The surface covered by the binder on its target, the RsbT co-antagonist protein RsbRD N-terminal domain-containing protein from Desulfarculaceae, consisted mostly of helices, with a few loop residues, and presented a mixture of apolar, polar and charged side chains. The binder was a helical minibinder of 77 residues. All structures and changes in binding were computed, and none was measured.

Target sequence: MTLKELLAKKKKAIVAGWMDSVIETYPEETAQFLRKKSDRMLNPVGAAIETETERLFDLILEGIDPEKATKFLDNIIRIRAIQDFRPAQALAFVFALKHVVRQVLGSDLAKGGHADELWDLDKEIDRLALISFEIYMAVREQIYQLKAKEVHSNAFMLLRRSGLLVEQEGASADEGESD

Starting binder sequence: MNELIKEAAKLLEIFKNSDNYAEAQFQAANMQIPLMMAILDDDSLTEEDKAELMKLYDEFGDVYPDLKKKYEEEKAQ

Predicted starting complex, target first:
């Protein structure tokens, strides 16, 4: 039996374990909400994790098309970048698939004869991690640019209001930053 | 006014007044995702719409501190 045949046979267990590795990076209270499948409308993050881990696993079985891999990873990685995860925390789940596969297939792999196929799988997972890193960095850069633009705009508006206060009483949204 | 802005503002008021503190925090944090996705991806948004959505995005992030403070004040009778 080929490695891909074993992966397909154990797909449900592998995908479930992979989903858990993503969810476990969240605080426990959040993780409990993410696992609630009955609230898909109220749980879009959990739905994205479930949908995209399954799609990515199917893509690994079919052969990775970089454009499809980018699309599916984008749906998870963009969420995690928006949630302000550090890069290692946001991306570690991609590497965790190597562990999940070995844990689920343990006894089947102990028979031997899959070493070359596992090495090829690990290379494919590494390629997914590199794609994920590019997505994460692009999103973080866009968010940083938006925040920098907001700070510059606010400073410019405060300078203009200083000139406009001579002309308009009470144009002071000068609450300050103090909590 | 953009319809996303109107709907998000209504939800923000609901979450800010919620008695279910932990659920409101979770749902408010969830709203930050589609708001930022729209800011990043929706080319039909004007710069004014994006600025208003950025403000709402920040306000959703502040729901937890505000509810915690309100809840603690109500218990200190």
């Amino acid at each position: 039996m080929t490695l891909k045949e074993l992966l397909a046979k154990k797909k449900k267990a592998i995908v479930a374990g992979w989903m858990d590795s993503v969810i476990e990076t969240y605080p426990e209270e959040t993780a409990q909400f993410l696992r609630k499948k009955s609230d898909r409308m109220l749980n879009p993050v959990g739905a994205a994790i479930e949908t995209e881990t399954e799609r990515l696993f199917d893509l690994i079985l079919e052969g990775i098309d970089p454009e499809k891999a980018t699309k599916f990873l984008d749906n998870i990685i963009r969420i995690r970048a928006i949630q302000d995860f550090r890069p290692a925390q946001a991306l570690a789940f991609v590497f965790a698939l190597k562990h999940v596969v070995r844990q689920v297939l343990g006894s089947d792999l102990a028979k031997g004869g899959h070493a070359d196929e596992l090495w090829d799988l690990d290379k494919e997972i590494d390629r997914l991690a590199l794609i994920s890193f590019e997505i994460y960095m692009a999103v973080r850069e866009q968010i940083y640019q938006l925040k920098a633009k907001e700070v510059h705009s606010n400073a410019f508006m405060l300078l203009r209001r200083s000139g406009l206060l001579v002309e308009q009483e009470g144009a002071s949204a000068d609450e300050g930053e103090s909590d | 006014m953009n319809e996303l802005i109107k709907e998000a503002a209504k939800l923000l008021e609901i979450f800010k007044n919620s008695d279910n503190y932990a659920e409101a925090q979770f749902q408010a944090a969830n709203m930050q995702i589609p708001l930022m996705m729209a800011i990043l991806d929706d080319d039909s948004l004007t710069e004014e719409d994006k600025a208003e959505l950025m403000k709402l995005y920040d306000e959703f992030g502040d729901v937890y501190p505000d509810l915690k403070k309100k809840y603690e004040e109500e218990k200190a009778q």

In each round, a script applied several swaps to the running best, and the variant was compared with that design. Target residues are labelled as such below, and all others belong to the binder. The starting design could not be placed on the target with confidence.

In round 1, for the p.Lys55Arg/p.Pro65Ala/p.Lys68Arg variant, predicted affinity rose sharply relative to the starting design. A defined pose emerged, in which Arg68 lay against target Pro27 and formed a salt bridge with target Glu29. Arg55 and Ala65 made no stable contact, although replacing proline may have regularized the third helix by restoring a backbone hydrogen-bond donor. The contributions could not be separated, and all three swaps were carried forward.

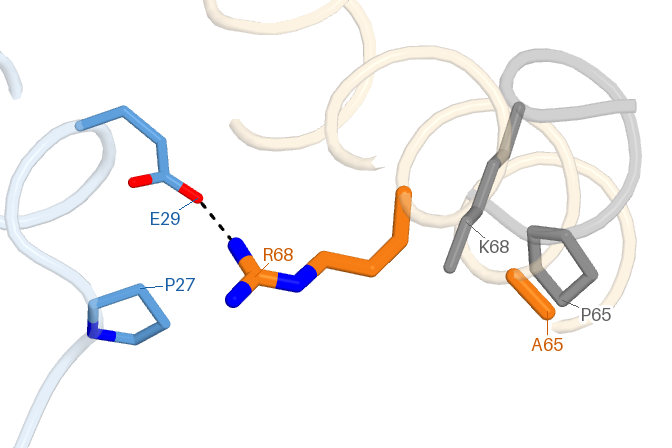
Swaps p.Lys68Arg/p.Pro65Ala near target Pro27 and Glu29, with the old binder laid onto the new pose, old side chains in gray, new ones in orange and target residues in blue. These views use one predicted model apiece and draw its polar contacts as dashes; the text counts only contacts that most of the models share.

Given p.Met36Leu/p.Glu47His/p.Arg68Val in round 2, the expected binding was greatly diminished. In the running best, Met36 had rested on target Ile82 and Ile143, Glu47 had paired with target Lys149, and Arg68 with target Glu29. The variant had no reliable pose and was discarded. Removing both charges while shortening an apolar side chain may have weakened several parts of the interface at once.

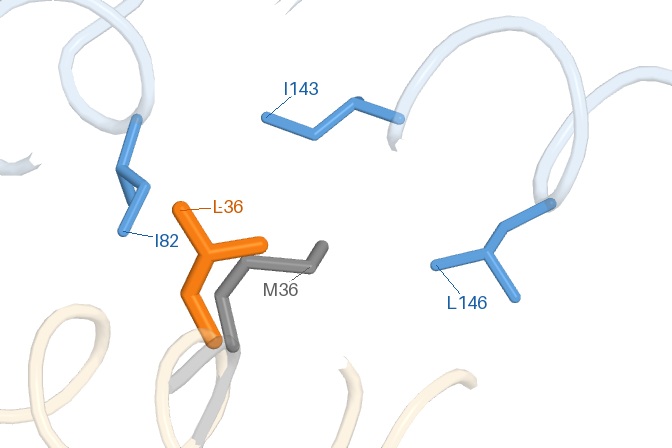
Swap p.Met36Leu near target Ile82, Ile143 and Leu146, with the variant laid onto the earlier pose.

In round 3, p.Ala22Val/p.Phe26Leu/p.Asn30Tyr was a heavy loser for predicted binding. Ala22 had touched target Phe33, Phe26 had nestled among target Thr30, Phe33 and Leu34, and Asn30 had hydrogen-bonded to the backbone of target Leu42. No dependable pose remained, and the swaps were dropped. Added bulk at positions 22 and 30, the loss of the ring at 26, or both could have spoiled the fit.

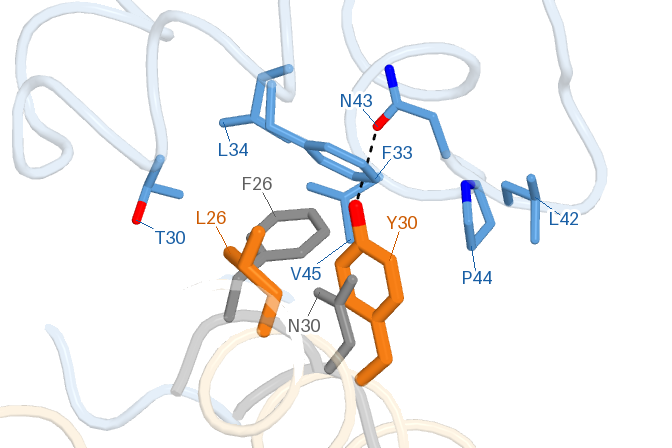
Swaps p.Asn30Tyr/p.Phe26Leu near target Thr30, Phe33, Leu34 and Leu42 to Val45.

For the p.Phe26Leu/p.Gln32Phe/p.Tyr57Arg variant of round 4, computed affinity fell steeply. Besides the contacts of Phe26, the swaps affected two approaches to target Ile82: a glancing contact from Gln32 and a hydrogen bond from Tyr57 to its backbone. The binder again could not be placed reliably, and the running best stood. Leu26 was shared with the previous round, which made it a suspect without isolating its effect.

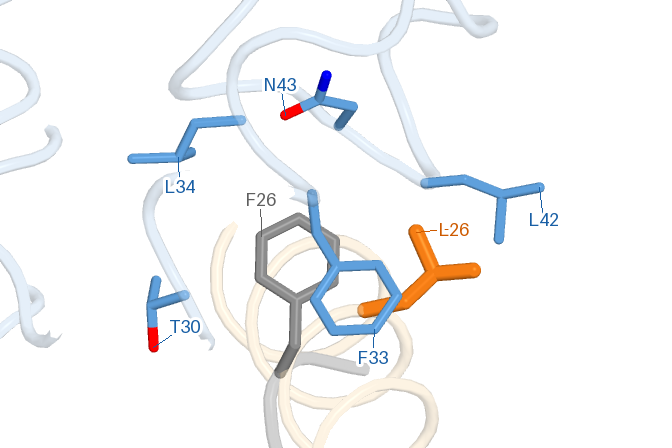
Swap p.Phe26Leu near target Thr30, Phe33 and Leu34, with the variant laid onto the earlier pose.

Given p.Ile33Val/p.Pro34Tyr in round 5, binding was expected to improve. Val33 retained the contacts of isoleucine with target Ile79 and Gln83, while neither residue at position 34 engaged the target steadily. Nearby, Met37 gained a contact with target Ile79. Removing a proline from the second helix, or trimming its neighbor, may have let that helix settle more closely. Both swaps were kept.

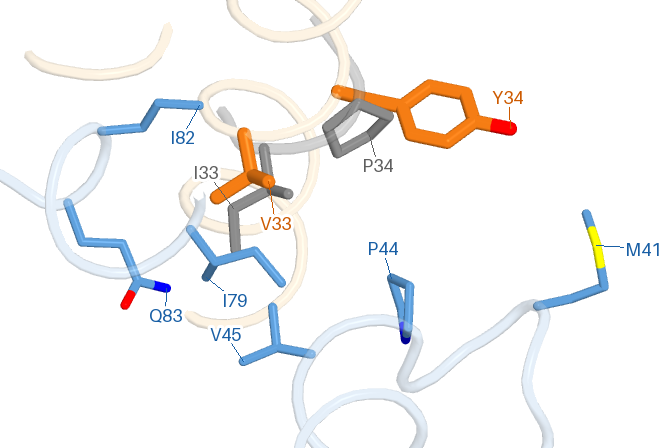
Swaps p.Ile33Val/p.Pro34Tyr near target Pro44, Val45, Ile79 and Gln83.

In round 6, p.Asp19Thr/p.Asp41Gln came out as a loser for modelled binding. Asp41 had formed a salt bridge with target Arg78, which the neutral Gln41 only grazed, and Met37 lost its contact with target Ile79. Loop position 19 had no stable contact in either design, so the missing charge was the likelier cause. The variant was set aside.

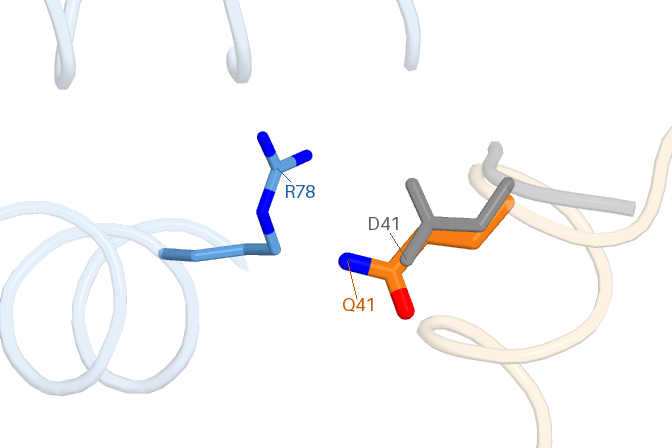
Swap p.Asp41Gln beside target Arg78.

For p.Glu23Val/p.Phe26Ile/p.Met37Leu in round 7, predicted affinity stayed about level. Val23 gave up the contact of Glu23 with target Phe33, Ile26 held target Thr30 and Phe33 but not Leu34, and Leu37 held target Arg78 and Ile82 but not Ile79. Also lost were the contacts of Ala22 with target Phe33 and Arg68 with target Pro27, and the Tyr57 hydrogen bond. The contacts did not explain why these losses cost so little. The running best was unchanged.

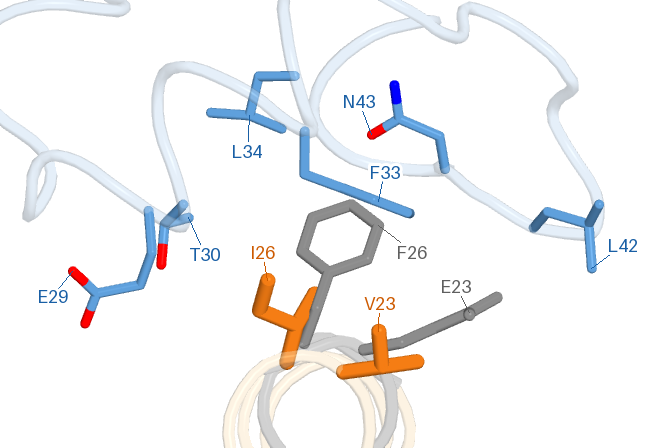
Swaps p.Phe26Ile/p.Glu23Val near target Glu29, Thr30, Phe33 and Leu34.

Given p.Tyr34Ile/p.Met37Leu/p.Tyr57Phe in round 8, the model anticipated improved binding. Ile34 reached target Pro44, where tyrosine had made no lasting contact, and Leu37 again kept target Arg78 and Ile82 while releasing target Ile79. Phe57, lacking the hydroxyl, exchanged a hydrogen bond to the backbone of target Ile82 for packing against that residue. A better apolar fit was a plausible explanation, and all three swaps were retained.

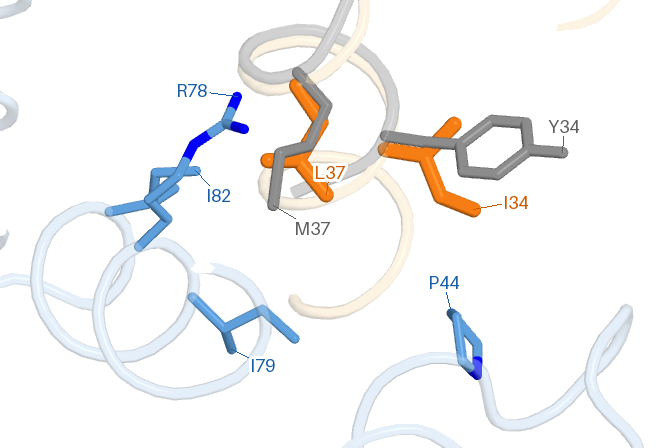
Swaps p.Met37Leu/p.Tyr34Ile near target Pro44, Arg78, Ile79 and Ile82.

In round 9, p.Asn30His/p.Ile34Val/p.Leu37Ile was a loser for predicted binding by a wide margin. His30 still touched target Pro44 but lacked the hydrogen bond of Asn30 to the backbone of target Leu42. The shorter Val34 no longer reached target Pro44, and Ile37 left target Arg78 and only brushed target Ile82. The variant was rejected, and its contacts suggested that side-chain length and branching mattered even among similar apolar residues.

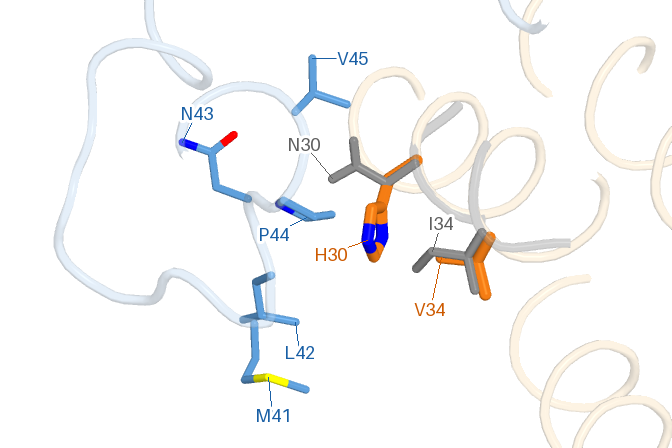
Swaps p.Asn30His/p.Ile34Val beside target Met41 to Val45.

For the p.Leu37Tyr/p.Asp41Glu/p.Asp58Glu variant of round 10, modelled affinity dropped sharply. Tyr37 still lay against target Arg78 and Ile82, Glu41 preserved the salt bridge to target Arg78, and position 58 remained near the like charge of target Glu150. Only the contact of Met54 with target Leu146 disappeared, which hardly explained so large a decline. The larger side chains may have shifted the fit, and none was kept.

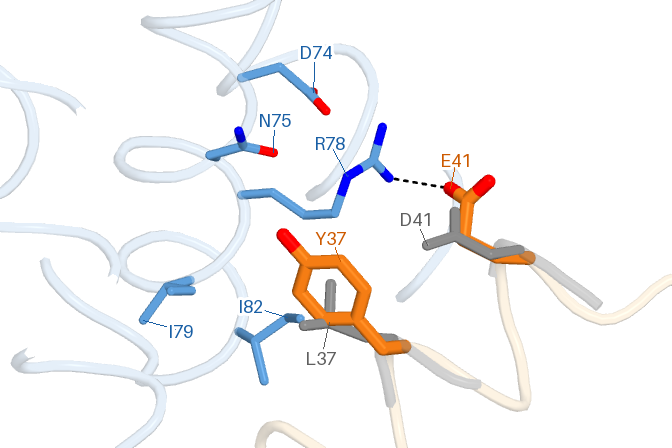
Swaps p.Leu37Tyr/p.Asp41Glu near target Asn75, Arg78, Ile79 and Ile82.

Given p.Ala22Pro/p.Glu23Leu/p.Phe26Ile in round 11, the expected binding was much diminished. All three original residues had contacted target Phe33, and the variant, which had no trustworthy pose, was discarded. Because Ile26 had been tolerated in round 7, distortion of the helix by Pro22 was a reasonable suspicion, although Leu23 or the combination could also have been responsible.

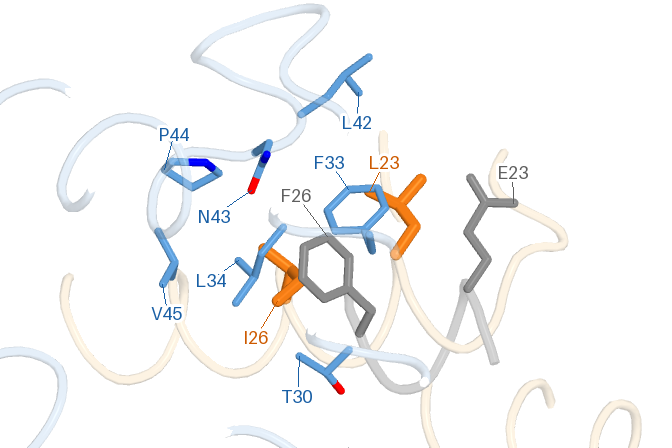
Swaps p.Phe26Ile/p.Glu23Leu near target Thr30, Phe33, Leu34 and Asn43.

In round 12, p.Asn20Asp/p.Asp43Glu/p.Arg68Lys was roughly neutral for predicted binding. Loop positions 20 and 43 made no stable contact before or after, and Lys68 lost the salt bridge to target Glu29. That bridge therefore appeared dispensable at this stage, a reason for caution in crediting Arg68 alone for round 1. The running best was retained.

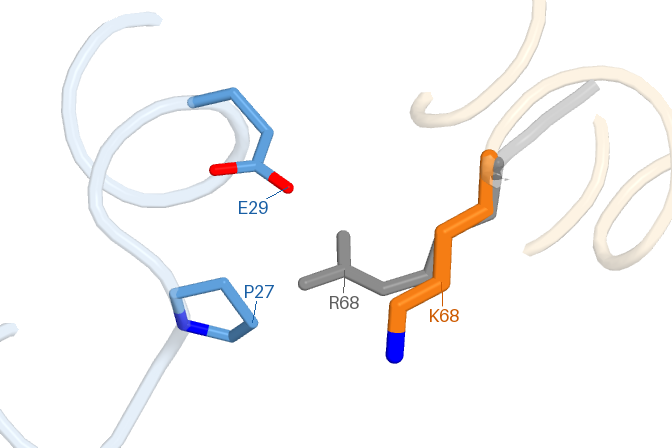
Swap p.Arg68Lys near target Pro27 and Glu29.

For p.Phe26Trp/p.Met54Tyr/p.Phe57Asp in round 13, computed affinity fell far below that of the running best. Trp26 lost target Leu34, Tyr54 kept target Glu150 but lost target Leu146 and Lys147, and Asp57 no longer engaged target Ile82. Leu40 gained target Ile82, whereas Met36 parted from target Ile143 and Leu37 from target Arg78. Replacing an apolar ring with a carboxylate probably contributed, as may the bulkier aromatics. The swaps were dropped.

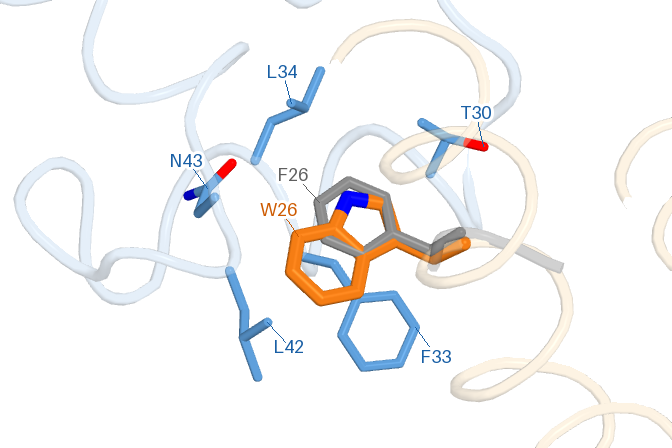
Swap p.Phe26Trp near target Thr30, Phe33, Leu34 and Asn43.

Given p.Leu11Arg/p.Asn30Gln/p.Glu73Ala in round 14, binding was predicted to improve. Like Asn30, Gln30 touched target Pro44, but it also lay against target Val45 and hydrogen-bonded to that residue's backbone in place of the backbone of target Leu42. The extra methylene seemed to add reach while preserving the amide. Positions 11 and 73 had no steady contacts, though indirect effects could not be excluded. All three swaps were carried forward.

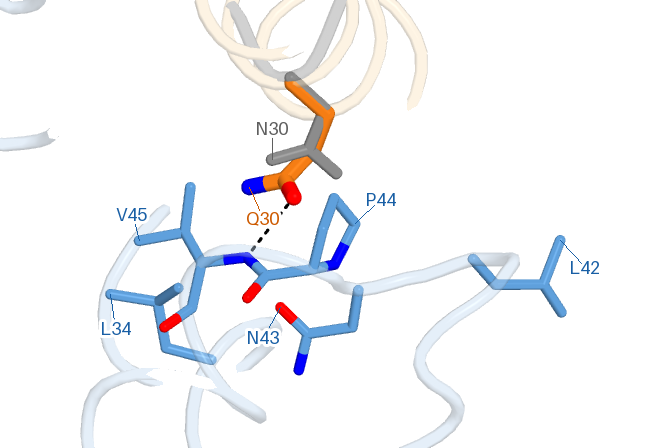
Swap p.Asn30Gln near target Leu34 and Leu42 to Val45.

In round 15, p.Ala22Gln/p.Val33Thr/p.Asp41Tyr was a heavy loser for modelled binding. Ala22 had sat against target Phe33, Val33 against target Val45, Ile79 and Gln83, and Asp41 had paired with target Arg78. The variant lacked a credible pose and was not kept. Crowding at position 22, a hydroxyl in the largely apolar site at 33 and the lost charge at 41 were all possible causes.

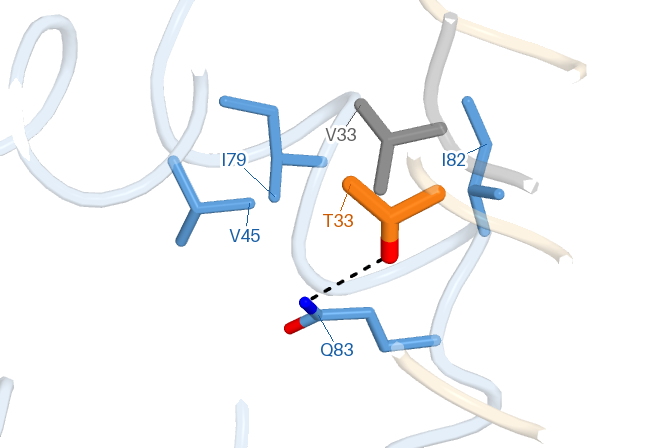
Swap p.Val33Thr near target Val45, Ile79, Ile82 and Gln83.

For the p.Ile39Phe/p.Glu47Asn/p.Arg55Met variant of round 16, predicted affinity declined steeply. Phe39 maintained the contact with target Leu146, but Asn47 lost the salt bridge to target Lys149, and Met55 lost a marginal contact with target Glu150. Met36 also left target Ile143, and Phe57 left target Ile82. These losses apparently outweighed any relief from Glu72 moving away from the like-charged target Glu29, and the running best stood.

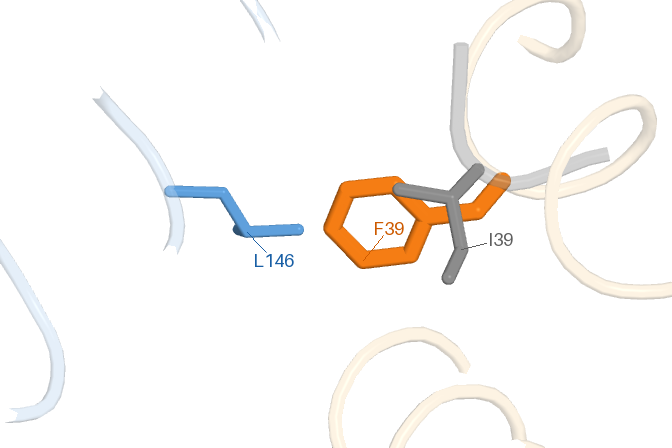
Swap p.Ile39Phe beside target Leu146.

Given p.Glu23Asp/p.Met54Glu in round 17, the expected binding was diminished. Asp23 stayed on target Phe33 and added a salt bridge to target Lys37, which Phe26 now also touched. However, Met54 had rested on target Leu146 and Glu150, whereas Glu54 only skimmed the former. Met36 shifted from target Ile143 to target Leu146, and Leu37 lost target Arg78. Poorer packing and an added negative charge near target Glu150 plausibly outweighed the new bridge, and the variant was set aside.

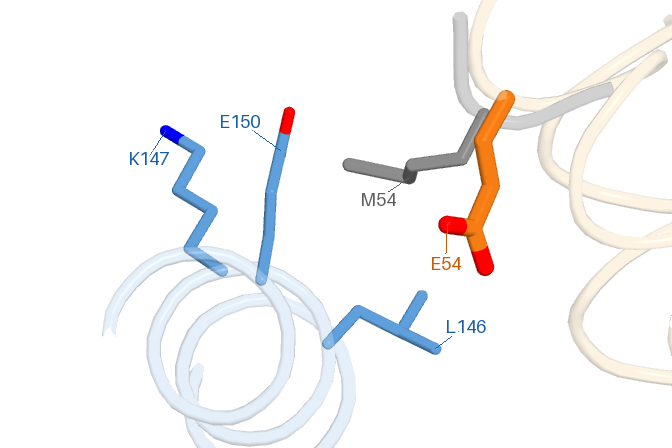
Swap p.Met54Glu near target Leu146, Lys147 and Glu150.

The best design overall was that of round 14, which was predicted to bind far better than the start. Relative to the starting sequence, it carried p.Leu11Arg/p.Asn30Gln/p.Ile33Val/p.Pro34Ile/p.Met37Leu/p.Lys55Arg/p.Tyr57Phe/p.Pro65Ala/p.Lys68Arg/p.Glu73Ala, and its interface was modelled with confidence.

Final binder sequence: MNELIKEAAKRLEIFKNSDNYAEAQFQAAQMQVILMLAILDDDSLTEEDKAELMRLFDEFGDVYADLRKKYEAEKAQ

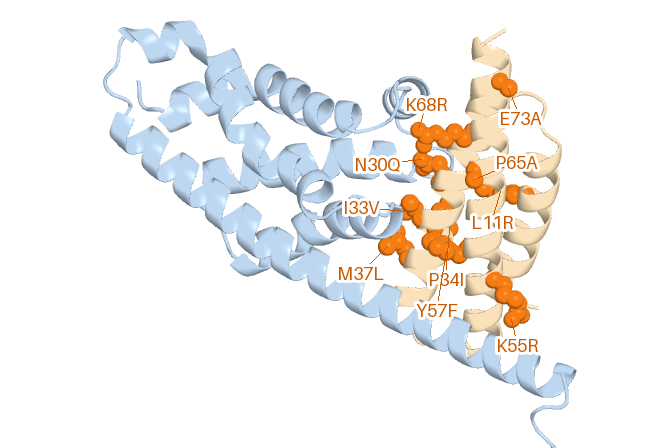
The whole final complex, with the target in pale blue, the binder in pale orange and side chains that differ from the start as orange spheres.

Because swaps always came in groups, the preferences at single positions remained inferences. The predictions favored a largely apolar face on the binder's second helix. At one end, a small Ala22, Glu23 and an aromatic Phe26 gathered around target Phe33. In the middle, an amide at position 30, glutamine in the best design, bonded to the target backbone, and Ile34 was long enough to reach target Pro44. Aliphatic Val33, Met36 and Leu37 covered the patch around target Ile79 and Ile82, while Ile39 and Leu40 met target Leu146 and Gln142, respectively. The third helix added apolar Met54 on target Leu146 and Phe57 on target Ile82. Acidic residues were favored at positions 41 and 47, opposite target Arg78 and Lys149, whereas the salt bridge from position 68 appeared optional.

The predictions favored replacing the helical prolines at 34 and 65. They disfavored combinations that placed proline or extra bulk at 22, aromatic rings at 30 or 37, polar or charged groups at 33, 54 or 57, or neutral residues at 41 or 47. Asp58 and Glu72 remained close to the like charges of target Glu150 and Glu29, and whether neutralizing them would improve predicted binding was not tested.